# Side-chain swaps in a minibinder against a creatininase family protein

The target was a creatininase family protein from Amycolatopsis alkalitolerans.

Target sequence: MLALSFAEVAERLGERDQDTVLVALGSTEKHGAHIPLGTDSYVTMEVVKRAAKAADVLYSPLVPFGYSPHHMGRHLEGAGTITLRAETYRRVMSDIAHSLIFHGFKRIIFVSHHGSNTKPICSGAPSGGACCISRCSWRSSA

Starting binder: DSEIVRRLQEFGFKFSEEEAEEIARLARYATIGIGQTEDGTPIIMITSSNPEAIIKLLILLARSR

Predicted structure:
């Protein structure tokens, strides 16, 4: 979407029935000493770009901060890690979803390579009147 | 084992038999969250450490009508 004007987005929504959007959820968090802080962000953005091209759908800019409390560590153990609080992350996701819905997107698919980003979205109670995916059923591989 | 496919279909996703089987298989490698807004707009979240599973699931979901 960042390479498109508002008119180009409106054309896709109105004339092409392209009302699905992929939202790229990244993170900035510690991994191994030789692994970049943005590793999950780079993977998420790449898979979103590839899927969006193959399916001919729009995708969001990267959301570069996620829910990474366990990566904070002590002192310098997690240096460079940036985490959002669970409530804050839910509100950011809700605002993103509502902004997209307001303009006519009907299917919003959040995508994350980082597993911990799921926890604030799926386990939280609904905030008053806001969209919430905490009511959904989750399935994971055994 | 096809509970996730059933939930997606309840939100209006349409899959062929082959597509439904593939989603069920891919769900072993991903967490798929399904919710909706107060006005009924579907919201999906896909989380996985497997990039190919994410791509395949996204294509199946994004093309479904």
């Amino acid at each position: 979407m960042l390479a498109l004007s508002f008119a180009e987005v409106a054309e896709r929504l109105g004339e092409r029935d392209q009302d699905t959007v992929l939202v790229a959820l990244g993170s900035t968090e510690k991994h191994g000493a030789h692994i970049p802080l943005g590793t999950d962000s780079y993977v998420t953005m790449e898979v979103v770009k590839r899927a969006a091209k193959a399916a001919d759908v729009l995708y969001s800019p990267l959301v570069p901060f996620g829910y990474s409390p366990h990566h904070m560590g002590r002192h310098l153990e997690g240096a460079g890690t940036i985490t959002l609080r669970a409530e804050t992350y839910r509100r950011v996701m809700s605002d993103i979803a509502h902004s997209l819905i307001f303009h006519g997107f009907k299917r919003i698919i959040f995508v994350s390579h980082h597993g911990s980003n799921t926890k604030p979205i799926c386990s939280g109670a609904p905030s008053g009147g806001a969209c919430c995916i905490s009511r959904c059923s989750w399935r994971s591989s055994a | 084992d096809s509970e996730i496919v059933r939930r997606l279909q309840e939100f209006g996703f349409k899959f062929s038999e082959e597509e439904a089987e593939e989603i069920a298989r891919l769900a072993r490698y991903a967490t798929i969250g399904i919710g909706q807004t107060e006005d009924g707009t579907p919201i999906i979240m896909i989380t996985s450490s497997n990039p190919e599973a994410i791509i395949k699931l996204l294509i199946l979901l994004a093309r479904s009508r």

All structures and binding outcomes were predicted from modelled complexes, not measured.

## 1. A27D and I44V

Together, A27D and I44V left predicted affinity essentially unaltered, so the starting design remained the baseline. In binder helix 2, Asp27 lost alanine's faint contact with target Ser141. In strand 2, Val44 kept isoleucine's backbone hydrogen bonds to target Ile108 and Phe110 and its packing against Ile109, although the binder shifted position.

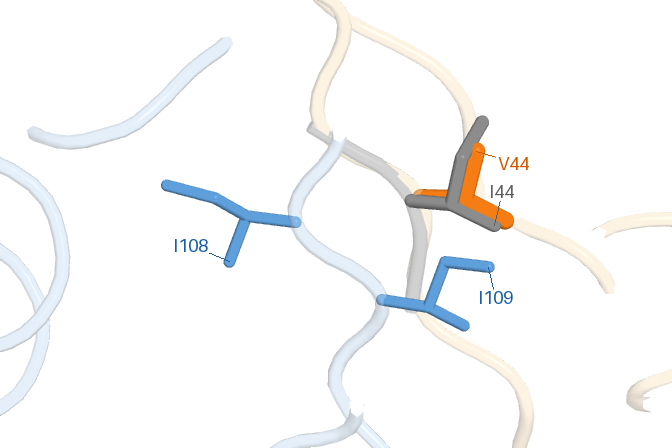
The I44V swap beside target Ile108 and Ile109, with the old side chain gray, the new one orange and target residues blue. Here and below, any dashes link polar atoms that lie close in one sampled model; the text follows the consensus of the predictions, so the two can differ.

## 2. G35E and I44V

With G35E and I44V, interaction was predicted to be favoured, and this variant became the baseline. In binder strand 1, Gly35 had only grazed target Cys136. As the binder repositioned, Glu35 lay against target Cys131, Ile133 and Ser134, hydrogen-bonding to the Ile133 and Ser134 backbone and the Ser134 side chain. Val44 kept its contacts and had brought no gain in variant 1, so the glutamate probably drove the improvement.

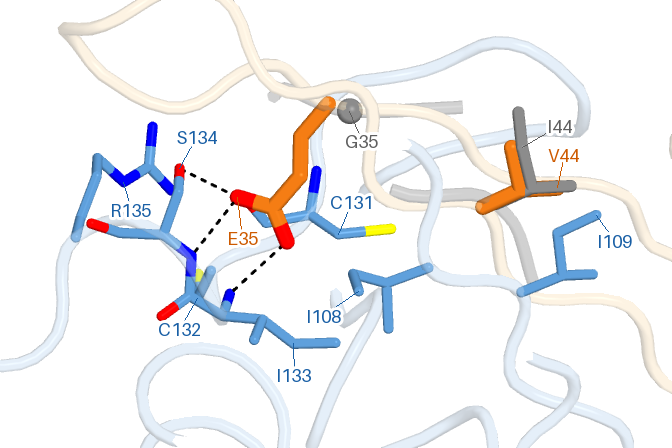
G35E and I44V with target Ile108, Ile109 and Cys131 through Arg135.

## 3. E35D and I43W

The modelled interface for E35D with I43W was far worse than the baseline's. Binder Asp35 lost the glutamate's hydrogen bonds and only brushed target Arg139, perhaps because it was one carbon shorter. In strand 2, Trp43 kept target Phe110 but traded Ile108 and Ile133 for Ala97 and Trp138. The binder moved, and either swap could have been responsible.

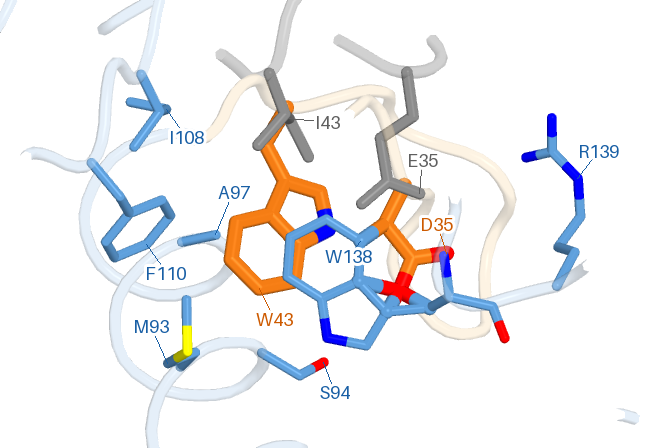
I43W and E35D with target Ala97, Ile108, Phe110, Trp138 and Arg139.

## 4. V44M and T47N

The V44M and T47N swaps, both in binder strand 2, decreased predicted affinity. Met44 preserved valine's contacts. Asn47 replaced threonine's hydrogen bond to target Thr118 with bonds to Ser112 and the His114 backbone. Both original residues were β-branched, a shape that suits strands, so the pair may have weakened this one.

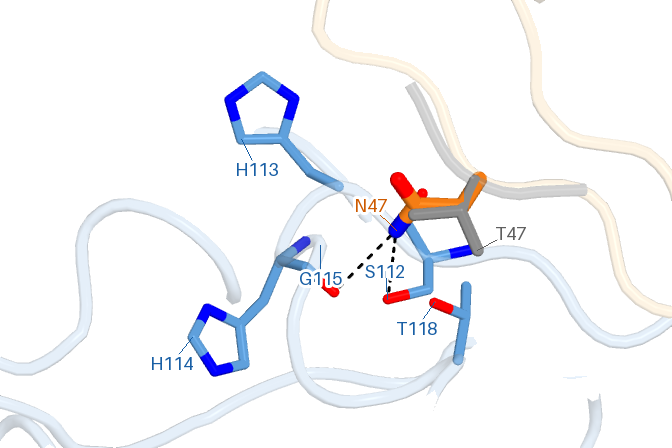
T47N with target Ser112 through Gly115 and Thr118.

## 5. F13V and I54L

Under F13V and I54L, interaction was predicted to be disfavoured. Phe13, in a binder loop, had rested against target Arg107, whereas valine hardly reached it, and neighbouring Gly12 lost its backbone hydrogen bond to that arginine. In binder helix 3, Leu54 kept target Val47 and exchanged His113 for Val111. Losing the aromatic ring beside the arginine was a plausible cost.

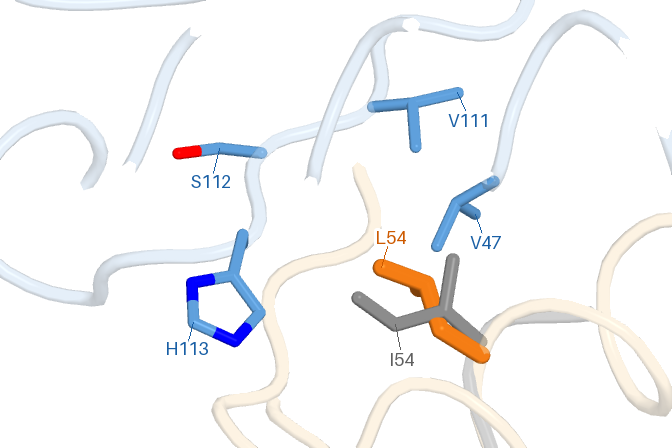
I54L with target Val47 and Val111 through His113.

## 6. I32V and V44I

For I32V with V44I, the computed interface was poorer than the baseline's. In binder strand 1, Val32 gave up a marginal contact with target Gly128, while the restored Ile44 made the same contacts as valine. Binder Glu35 lost its hydrogen bonds to the target's Ile133 and Ser134 backbone, which may explain the decline.

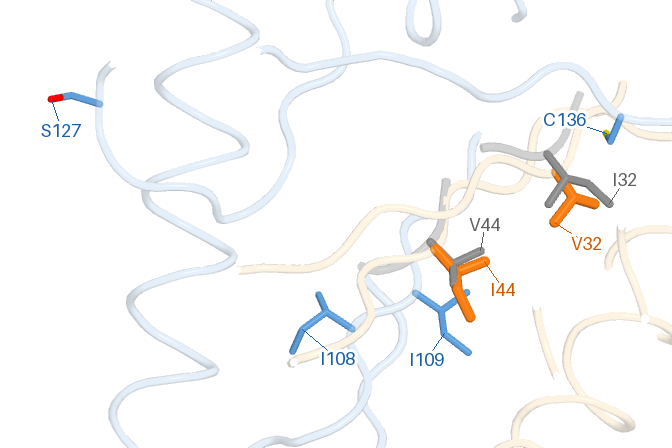
V44I and I32V with target Ile108, Ile109, Ser127 and Cys136.

## 7. L61E and R65K

Combining L61E with R65K lowered predicted affinity. In binder helix 3, Glu61, like leucine, only skimmed target Arg107 and Ile109. At the binder's C-terminus, Arg65 had sat near the like-charged target Arg107, and lysine made only faint contact with it and Asp17. A carboxylate beside the nonpolar Ile109 may have been unfavourable, but the contacts gave no clear cause.

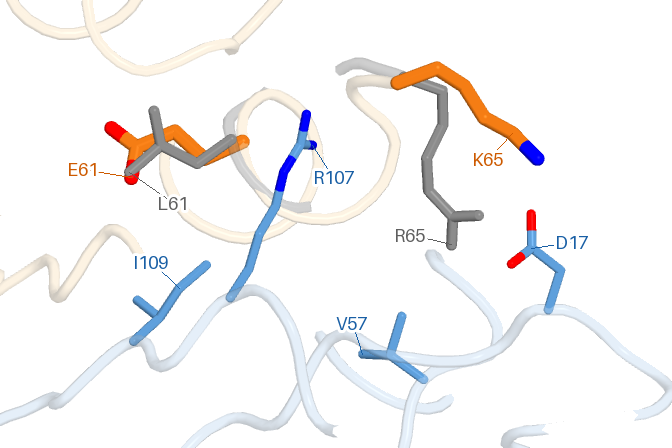
R65K and L61E with target Asp17, Val57, Arg107 and Ile109.

## 8. F13L and I54T

With F13L and I54T, predicted interaction was largely unaffected, and the baseline was retained. Binder Leu13 scarcely met target Arg107, and Thr54 kept Val47 but lost His113. New contacts, including binder Ile55 against target Ala51, may have compensated. The ring at position 13 was therefore not indispensable in this combination.

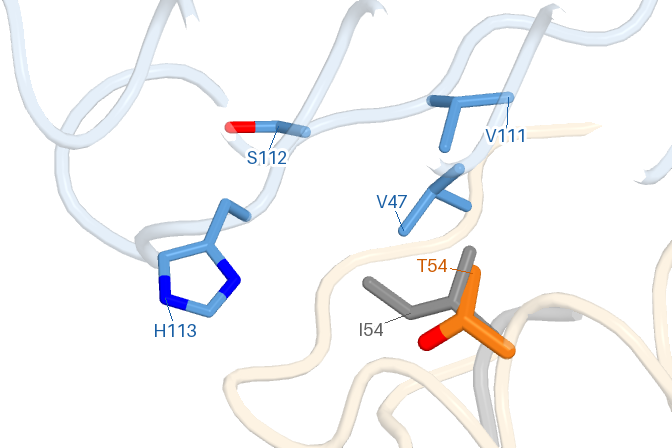
I54T with target Val47 and Val111 through His113.

## 9. I54L and L61V

The predicted interface for I54L with L61V was better than the baseline's, and both swaps were carried forward. Binder Leu54 again lay against target Val47 and Val111, a nonpolar pair suited to leucine. Val61 remained peripheral to target Arg107 and Ile109, while binder Arg65 gained a salt bridge to target Asp17. Because I54L had also appeared in the poorer variant 5, its value could not be separated from its partner's.

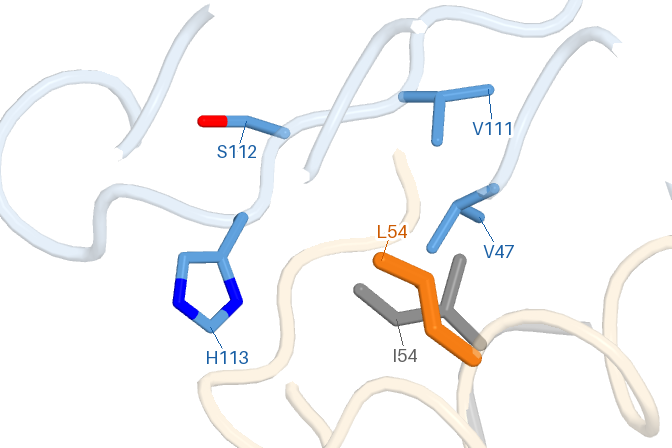
I54L with target Val47, Val111, Ser112 and His113.

## 10. F13M and E35M

Within the binder, F13M and E35M reduced predicted affinity. Met13 made little contact with target Arg107. Met35 lay against target Ile121, abandoning the glutamate's hydrogen bonds along Cys132 to Ser134, and the binder shifted. As with aspartate, this suggested that the site needed both reach and a polar tip, although the second swap confounded the comparison.

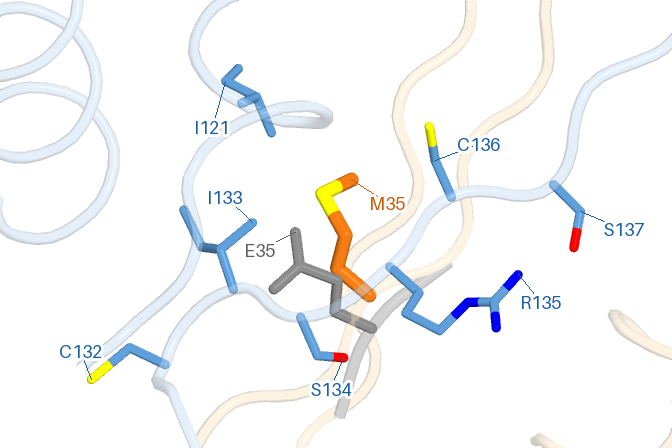
E35M with target Ile121 and Cys132 through Ser137.

## 11. E3G and L58F

Under E3G and L58F, interaction was predicted to be strongly disfavoured. Neither residue at position 3 held a lasting target contact, although glycine may have loosened binder helix 1. In helix 3, Leu58 had fitted against target Ala51 and Val111. The bulkier Phe58 left Ala51 for Ile109, Phe110 and Val111, possibly crowding the site, and binder Arg65 lost its salt bridge.

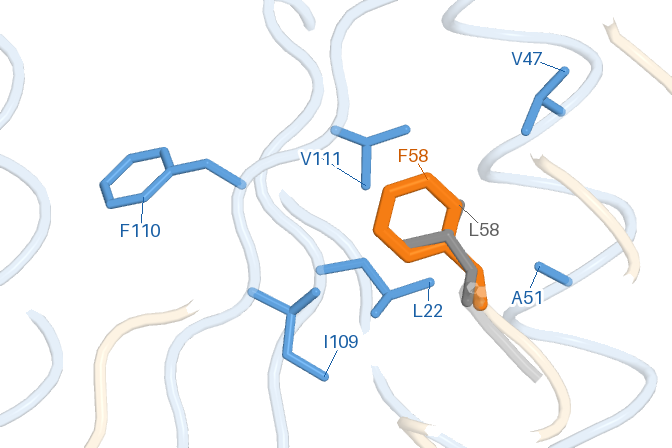
L58F with target Leu22, Val47, Ala51 and Ile109 through Val111.

## 12. T37D and P42S

The modelled interface for T37D with P42S roughly equalled that of the baseline, which was kept. In binder strand 1, Asp37 retained only Ile101 among threonine's weak target contacts. In strand 2, Ser42 kept proline's backbone pairing with target Ile108 and added Lys106, plausibly through the amide hydrogen that proline lacks, without a net gain.

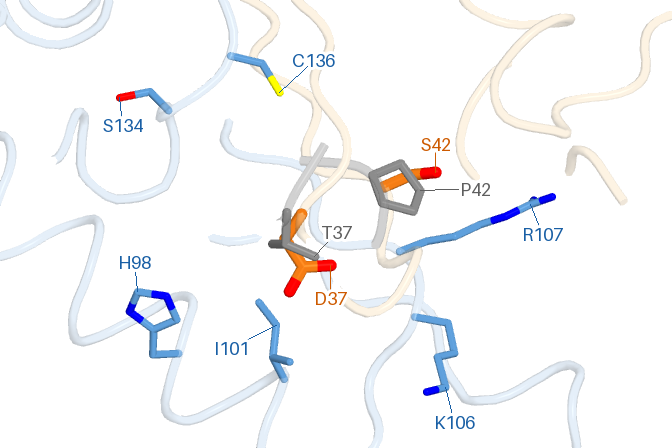
P42S and T37D with target His98, Ile101, Lys106, Arg107 and Ser134.

## 13. A30P and S49G

Together, A30P and S49G sharply decreased predicted affinity. Both lay in binder loops: position 30 stayed without a stable target contact, and position 49 only grazed target His113 before and after. Contacts did little to explain so large a drop. Proline's rigidity or glycine's flexibility may have disturbed the fold.

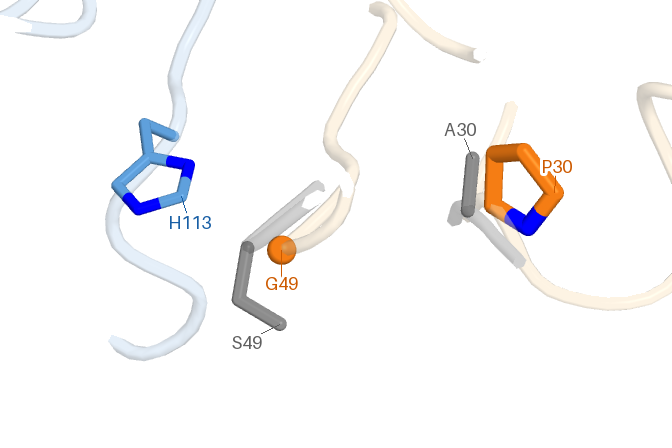
S49G and A30P with target His113.

## 14. P42S and T47I

With P42S and T47I, interaction was predicted to be about the same, and neither swap was adopted. Binder Ser42 again added backbone pairing with target Lys106. Ile47 stayed against target Ser112 and replaced the hydrogen bond to Thr118 with nonpolar contact, suggesting that the threonine hydroxyl was dispensable.

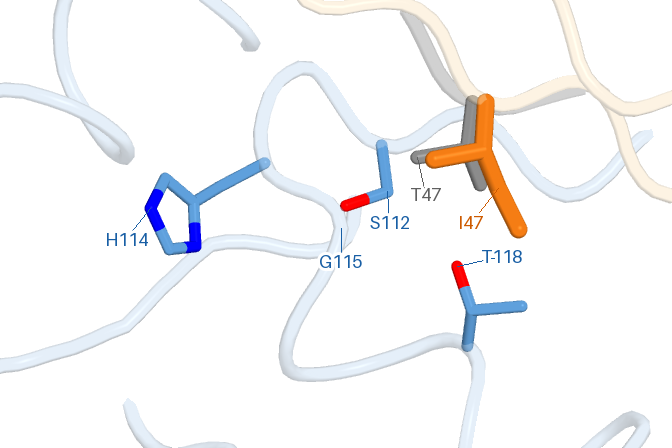
T47I with target Ser112, His114, Gly115 and Thr118.

## 15. I32S and I55W

For I32S with I55W, the computed interface fell below the baseline's. Neither residue at binder position 32 engaged the target consistently. In helix 3, Trp55 kept target Arg50 but left Val47 for Ala51. The large ring may have suited the target helix poorly, or serine may have destabilised binder strand 1.

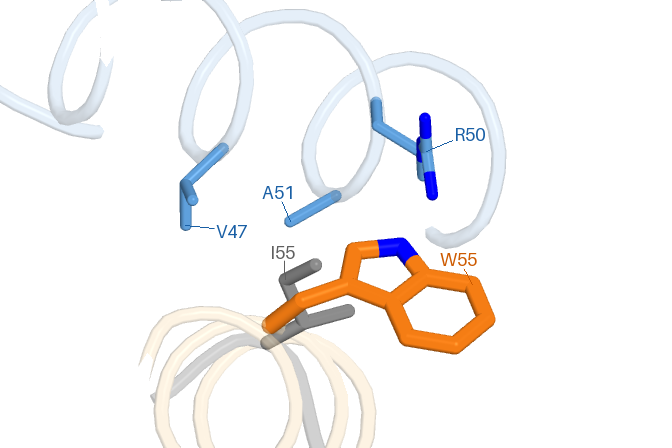
I55W with target Val47, Arg50 and Ala51.

## 16. I34Q and A62N

The I34Q and A62N swaps greatly lowered predicted affinity. In binder strand 1, Gln34 gained backbone pairing with target Gly129, where isoleucine had made no lasting contact. In helix 3, Ala62 had nestled against target Val57, whereas asparagine only brushed it and Thr20, Leu22, Ala55 and Ile109. Binder Arg63 and Arg65 lost polar contacts, suggesting that the larger amide fitted this mostly nonpolar pocket badly.

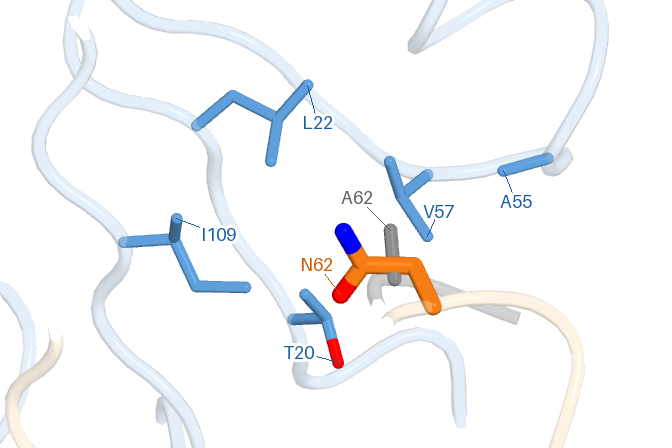
A62N with target Thr20, Leu22, Ala55, Val57 and Ile109.

## 17. I46L and T47I

Under I46L and T47I, predicted interaction was essentially unchanged, and the baseline stood. In binder strand 2, Leu46 preserved the backbone hydrogen bonds to target Phe110 and Ser112 and added contact with Ile109. Ile47 again lay against target Ser112 and Thr118. Binder Met45 lost target Asn117 and Thr118, perhaps offsetting any gain.

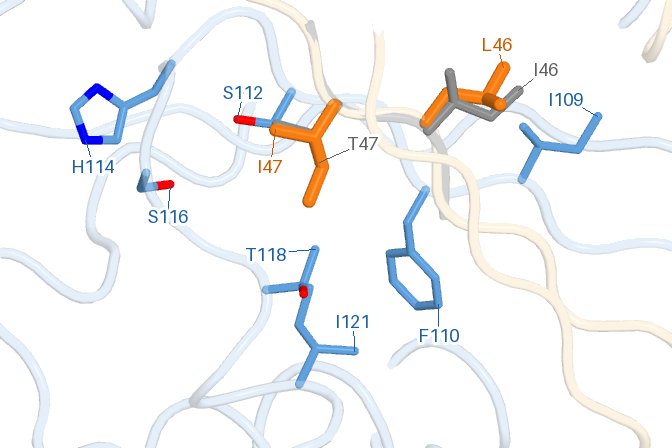
T47I and I46L with target Ile109, Phe110, Ser112 and Thr118.

## Final design and the target's preferences

Variant 9 was the best overall. It carried G35E, I44V, I54L and L61V, and had a confidently modelled interface and better predicted binding than the starting design.

Final binder: DSEIVRRLQEFGFKFSEEEAEEIARLARYATIGIEQTEDGTPIVMITSSNPEALIKLLILVARSR

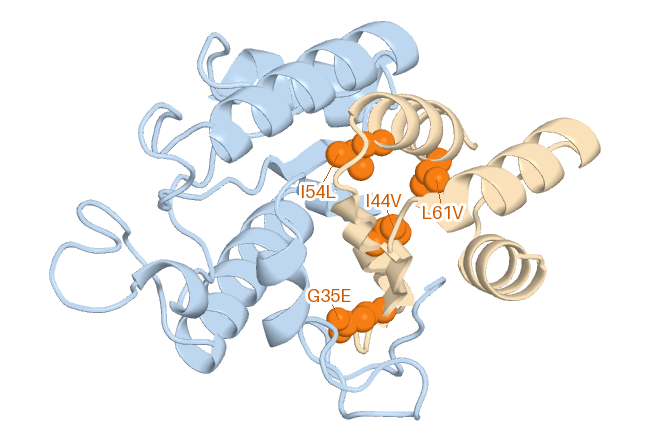
The final complex, with the target pale blue, the binder pale orange and side chains that differ from the start as orange spheres.

The predictions favoured a binder strand whose positions 42, 44, 46 and 48 paired through their backbone with target Ile108, Phe110 and Ser112. Its side chains were mainly nonpolar or β-branched: Ile43 and Met45 against target Phe110, valine at 44, and threonine or isoleucine at 47. They also favoured glutamate at binder position 35, long and polar enough to hydrogen-bond along target Cys132 to Ser134.

In binder helix 3, the preferred side chains were aliphatic: Leu54, Ile55 and Leu58 against target Val47, Ala51 and Val111, valine at 61, and a small Ala62 against target Val57. At the edge, binder Phe13 lay against target Arg107 and Arg65 paired with target Asp17.

Swaps to avoid were less certain, because each came with a partner. The predictions disfavoured variants with large aromatics at binder positions 43, 55 or 58, polar groups at 61 or 62, aspartate or methionine at 35, or newly introduced glycine or proline, even at positions with little target contact.